Side-chain swaps in an antibody Fv against a Pyrinomonas protein

The target is a predicted metal-sulfur cluster biosynthetic enzyme from Pyrinomonas methylaliphatogenes.

Target sequence: MIADGSEGDGMAEERGLTVEAIISALSEVYDPEYPISIVDLGLIRGVEIDGGVVRVKLTFTSLGCPCTELICDDIRARLSRIGGVKRVEIEEVFDRWDASAISRKGREVLRNLGVI

Starting Fv, with VH and VL each numbered sequentially: VH: QVQLKESGPGLVAPSQSLSITCTVSGFGFVNYYINWVRQPPEKGLEWLGMIWSDGDITYNSALKSRLSITKDNSKSQVFLKMNSLQTDDTARYYCAMEPDNEPSTYWGQGTLVTVSA VL: NIMMTQSPSSLAVSAGEKVTMSCKSSQSLLDSYFGINELAWYQQKPGQSPKLLIYWASKRASGVPDRFTGSGSGTDFTLTINSVQTEDLAVYYCHQDYSGQTFGGGTKLEIK

Co-folded model of the target and the binder:
Amino acid sequence: MIADGSEGDGMAEERGLTVEAIISALSEVYDPEYPISIVDLGLIRGVEIDGGVVRVKLTFTSLGCPCTELICDDIRARLSRIGGVKRVEIEEVFDRWDASAISRKGREVLRNLGVI
Amino acid sequence: QVQLKESGPGLVAPSQSLSITCTVSGFGFVNYYINWVRQPPEKGLEWLGMIWSDGDITYNSALKSRLSITKDNSKSQVFLKMNSLQTDDTARYYCAMEPDNEPSTYWGQGTLVTVSA
Amino acid sequence: NIMMTQSPSSLAVSAGEKVTMSCKSSQSLLDSYFGINELAWYQQKPGQSPKLLIYWASKRASGVPDRFTGSGSGTDFTLTINSVQTEDLAVYYCHQDYSGQTFGGGTKLEIK
């Protein structure tokens, strides 16, 4: 009799730790200047899950933005609440951001709120 | 390579429900929509609704009362359910992926659903 | 609810000829803050799924030949095929995603 999978075989078997769960949590993190999430703002450039380590590639609307650490702290706090997360690694990438990175959902929200 | 494939029942009786599965593979987008679009024979395209990567859903308002879109990320699948089918719901049903900030770039081949007694 | 009107409904040309087709929306598709017209063009060849040709009114999707050119802004848009090839036989749909999504009725292109 062979009983495989007796130890959890990685994050696909852990409840709560999926790319969707990560994106949902990130969708609740906001840039202080825009009333849309950092996901809709196009700041998330990549997400990777490796055995309980969540790696997030993050950009910003401008270089040297003083709110950068606040956003990273919010990301760490939010992702750490997800079951199965052991560590959060944020890689800050300094790709040029522009308005074309804002999701279509984000553009529609900003229009409806009158901020643009 | 991004691939989408629809799987549906083929033939459905009037007044019954339609369930179609879209299986998605080969992508790594953070931000994306999965759209459902149908095309009756010899007619144009009609958008049905979409589901965002974070699970938010928007429906075509004319069809909203009959539609349900859900997904199962563990299987990389998106589901369309449509209730109260009539013969004019006969169409080829497509799923399509919008990568972030682009319209539907990746399309499945579509699955024909015929509503007939 | 944004209506999309395409004209003509069909046309036939010889290979090598220039083709233009029109798409008009019932309201402006220009998001002036972002400088984006939320207008796309799709090609559907017989028996095939739609293929994205142009988005944001004028930007060609990857792998689309330069003979396909999109133009226009606001409510009036044009797809141009500068030298039609036999493989361009298709129905062409315009599409808006400014508010909800709407496809136009299509323009059927035939090659004589």

All structures and binding effects described here are computed, not measured.

VH S53H/D100N gives a large predicted gain over the starting design and becomes the current lead. VH S53 only grazes the target's I23, whereas histidine lies against I23, V39 and K105 and hydrogen-bonds to S27 and D40. Its ring offers both a flat packing surface and polar nitrogens, which suits this mixed patch. VH position 100 makes no lasting contact with either side chain, so the histidine is the likelier contributor, though the two swaps are not separated.

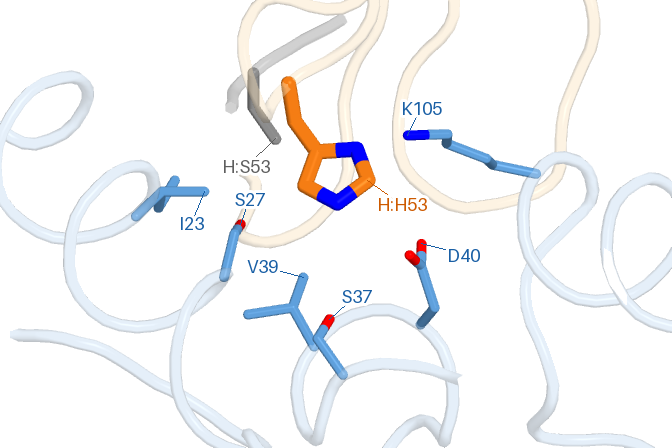
VH S53H near target I23, S27, V39, D40 and K105, with the old binder overlaid on the new pose, the old side chain gray, the new one orange and target residues blue. In every panel, a dashed line is a polar contact in that particular model; the description keeps to bonds found in a majority of the models.

VH N31K/VL D97V is predicted to be tolerated, with no clear change, and the lead stays. VH residue 31 moves from the target's V39 to S103. In VL, valine keeps the backbone hydrogen bond and packing with target R104 but cannot form aspartate's salt bridge. Either both swaps matter little here or their effects cancel.

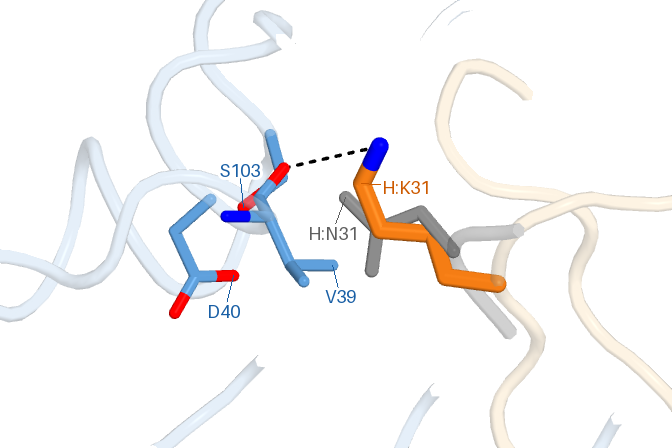
VH N31K with target V39, D40 and S103.

VH D56N/VL D31N is predicted to be severely damaging. VH D56 loses its salt bridge to target K105, and VL D31 loses its bridge to target R111. Asparagine is nearly the same shape as aspartate but neutral, which suggests that charge matters at one or both positions.

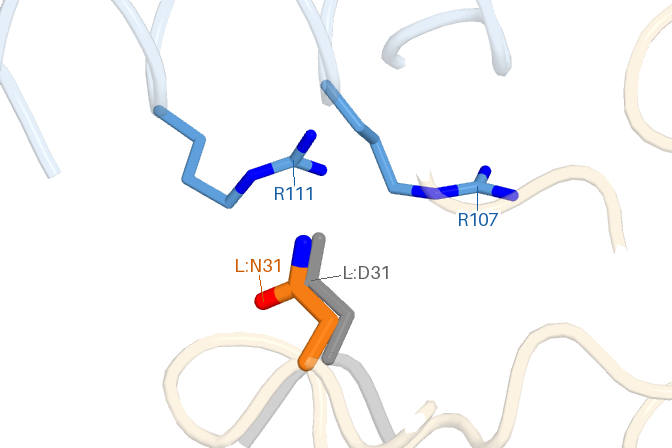
VL D31N with target R107 and R111.

With VH Y33F/D56H, the predicted loss is large. Phenylalanine still touches target K105 but lacks the hydroxyl that bonded to its backbone. Histidine at VH 56 gives up both packing and the salt bridge with that lysine. Both variants that remove VH D56 fare badly, pointing to its acid without isolating it.

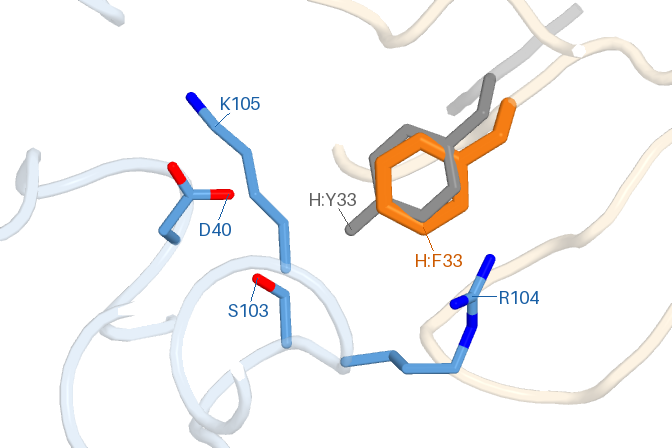
VH Y33F with target D40, S103, R104 and K105.

VH N31K/Y33E is predicted to be advantageous and becomes the current lead. Lysine touches target V39, as asparagine did, while glutamate abandons tyrosine's contacts with target K105 and makes no lasting new ones. Nearby, VH Y32 trades contact with target I23 for a hydrogen bond to E20. The contacts do not readily explain the gain, although extra negative charge near the target's R104 and K105 may help.

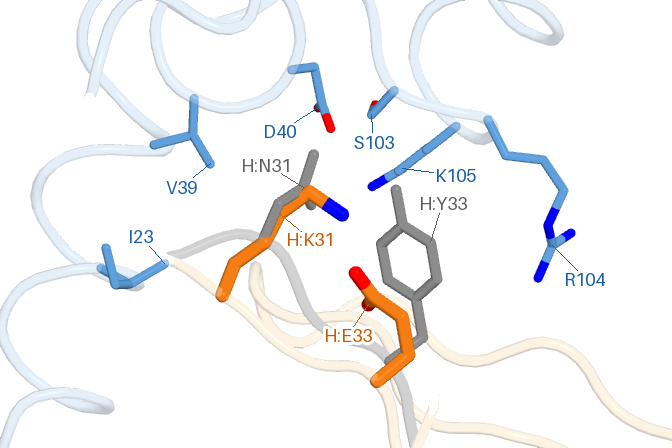
VH N31K/Y33E with target I23, V39, D40, S103, R104 and K105.

VH W52Y/D54V brings a large predicted loss. Tryptophan's broad ring rests against the target's R104 and K105; the smaller tyrosine keeps K105 but exchanges R104 for D40. Valine removes the salt bridge from VH D54 to target K105. The pose shifts, and VH H53 loses its hold on target V39 and D40. Any relief from removing an acid near target D40 appears too small to compensate.

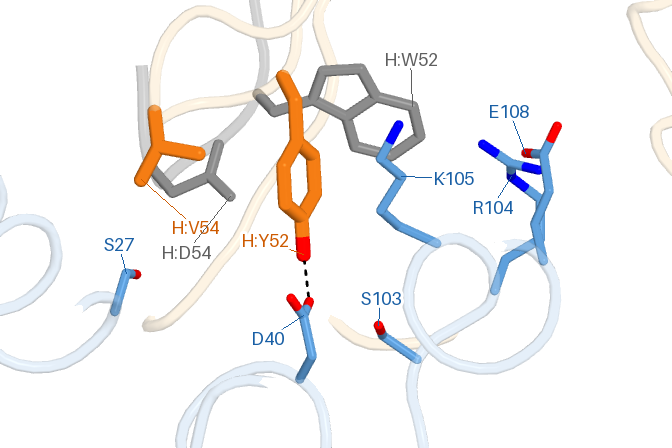
VH W52Y/D54V with target S27, D40, R104 and K105.

VH F27W/VL F34L is predicted to be strongly damaging. Tryptophan meets target V19 just as phenylalanine does. In VL, leucine retains target A99 and R107 and picks up S100, but loses I102 and I116. An aromatic ring may span this patch better, though the bulkier VH residue could also be responsible.

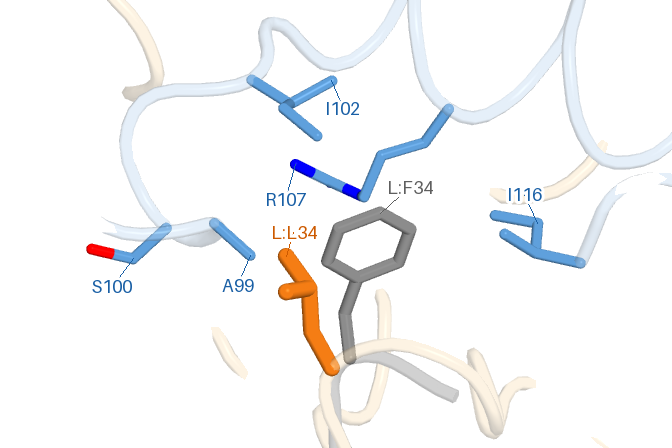
VL F34L with target A99, S100, I102, R107 and I116.

VL Y33E yields a predicted gain and is carried into the current lead. Tyrosine touches the target's I116, whereas glutamate has no persistent partner. This swap is tested alone, so the gain belongs to it, but direct contacts do not account for it. One possibility is longer-range attraction between a more acidic CDR-L1 and the target's R107 and R111.

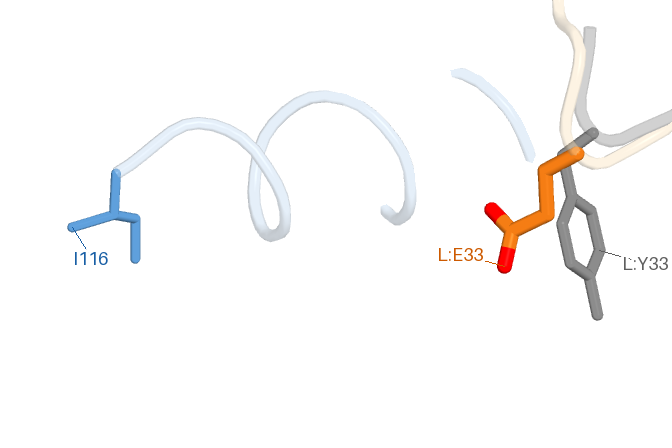
VL Y33E with target I116.

For VH H53D/VL D97T, a large loss is predicted. Aspartate gives up histidine's packing with target I23 and V39 and replaces the hydrogen bond to D40 with a like-charge encounter. VL T97 still touches target R104 but forms neither the salt bridge nor the backbone hydrogen bond. Since that bridge was lost earlier in a tolerated variant, the VH swap is the stronger suspect.

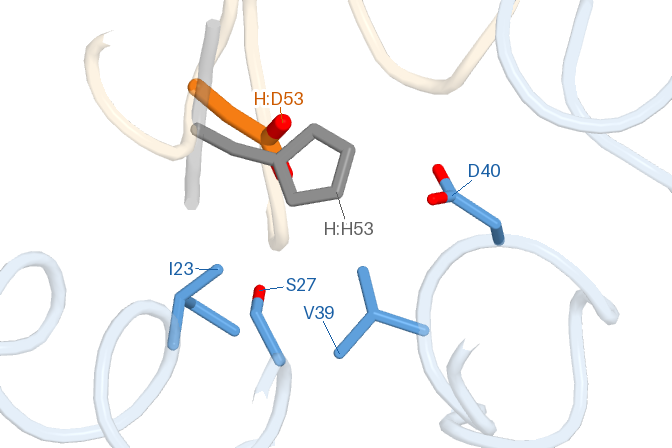
VH H53D with target I23, S27, V39 and D40.

VH T105D/VL D97V is predicted to be damaging. VH position 105, in CDR-H3, has no regular target contact before or after, while VL V97 again forfeits the salt bridge to target R104. The same valine was tolerated alongside another swap in an earlier lead, so either its cost depends on context or VH D105 acts indirectly.

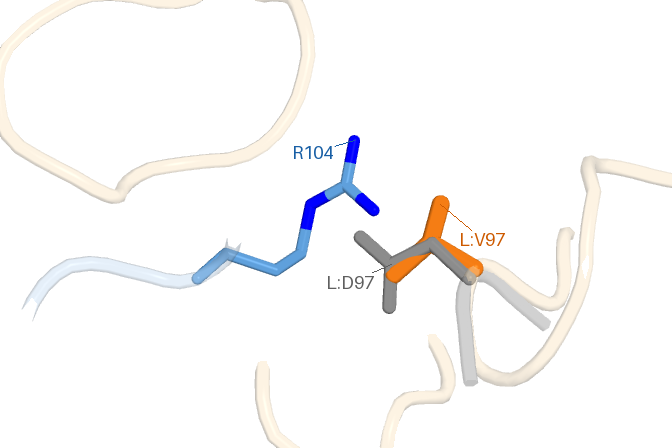
VL D97V with target R104.

VH W52S/H53S leads to a large predicted loss. Two CDR-H2 rings become short side chains: VH S52 merely brushes target K105 and loses R104, and VH S53 no longer engages target I23, V39 or D40. The pose moves, and new salt bridges elsewhere do not rescue it. The rings probably help seat the Fv.

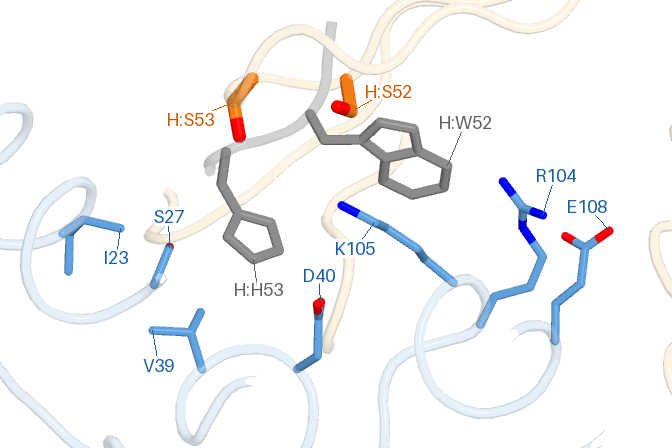
VH W52S/H53S with target I23, V39, D40, R104 and K105.

VH E98R/VL S99L is predicted to be highly damaging. Arginine turns a salt bridge with target R104 into a meeting of two positive charges, and the pose shifts. VL S99 has only a marginal contact with target E108, which leucine drops. The charge reversal is the more plausible cause.

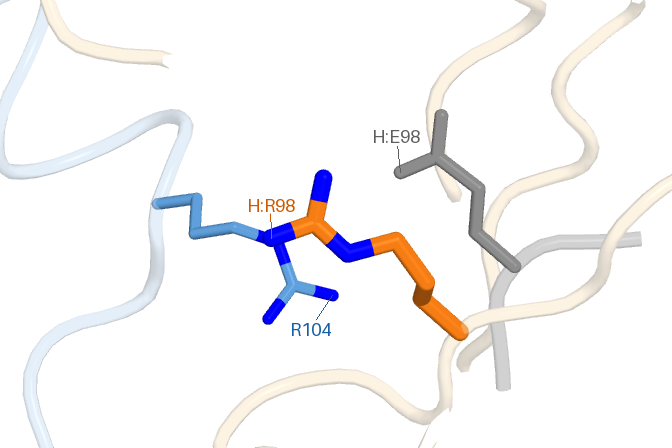
VH E98R with target R104.

A large predicted loss follows VH D54G/VL Y98H. Glycine has no side chain to pack or pair with target K105. VL Y98 lies against target R111 and hydrogen-bonds to it through both backbone and side chain, whereas histidine hardly reaches it. Each swap releases a basic target residue, so either could be costly.

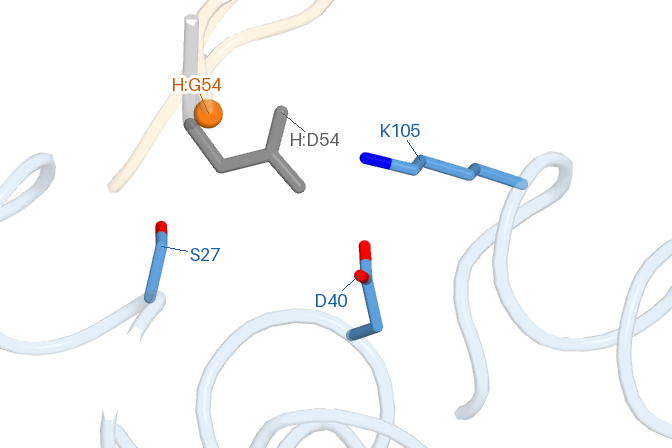
VH D54G with target S27, D40 and K105.

VH F27R/V30L comes out as a predicted loss. Arginine keeps contact with target E20 but forms no salt bridge and loses phenylalanine's hydrophobic contact with V19. Leucine retains target I23 and I44 and also reaches G46 and V47. Touching more residues evidently does not ensure a better fit, though the cost cannot be assigned to either swap.

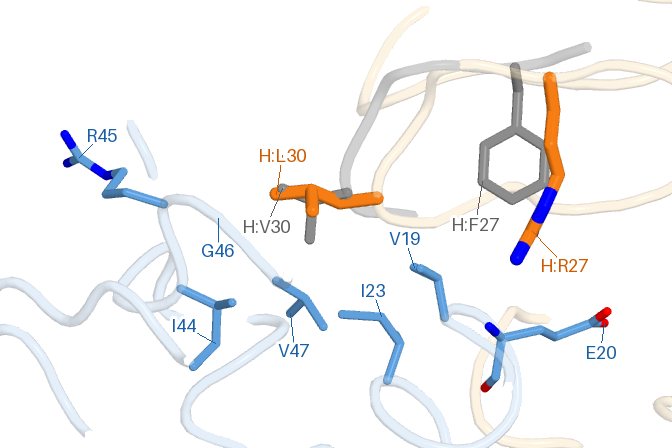
VH F27R/V30L with target V19, E20, I23, I44, G46 and V47.

The best design overall combines VH N31K/Y33E/S53H/D100N with VL Y33E. It shows a large predicted gain over the start, and its interface is modelled with confidence.

Final sequence: VH: QVQLKESGPGLVAPSQSLSITCTVSGFGFVKYEINWVRQPPEKGLEWLGMIWHDGDITYNSALKSRLSITKDNSKSQVFLKMNSLQTDDTARYYCAMEPNNEPSTYWGQGTLVTVSA VL: NIMMTQSPSSLAVSAGEKVTMSCKSSQSLLDSEFGINELAWYQQKPGQSPKLLIYWASKRASGVPDRFTGSGSGTDFTLTINSVQTEDLAVYYCHQDYSGQTFGGGTKLEIK

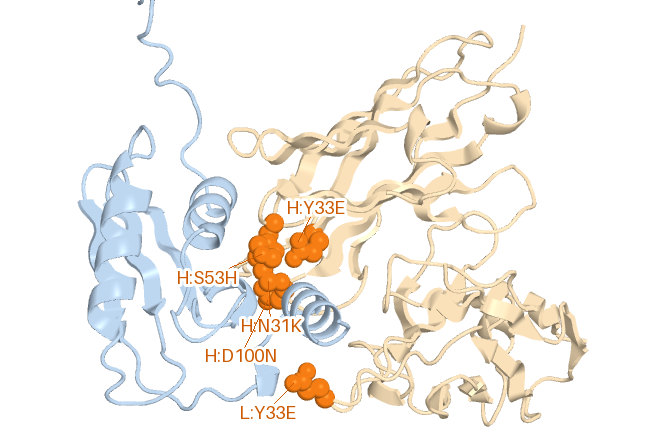
The final complex, with the target pale blue, the binder pale orange and the side chains that differ from the start as orange spheres.

The predictions favor a binder that meets the target's basic helix with both acids and aromatic rings. The acids are VH D54 and D56 for target K105, VH E98 and, less certainly, VL D97 for R104, and VL D31 for R111. VL E38 also pairs with target R107 but is never varied. The rings are VH W52 against target R104 and K105, VL F34 against I102 and R107, and VL Y98 against R111. At VL 33, glutamate is preferred to tyrosine despite making no lasting contact.

On the neighboring patch, the predictions favor hydrophobic side chains of the original size, with VH F27 at target V19 and VH V30 at I23 and I44. They also favor histidine at VH 53, where it can cover target I23 and V39 while bonding to D40. They disfavor shrinking the contact rings, neutralizing the acids that face target K105 and R111, and placing an acid at VH 53 beside target D40 or a base at VH 98 beside target R104. Most of these preferences are inferred from paired swaps, so the pattern is firmer than any single assignment.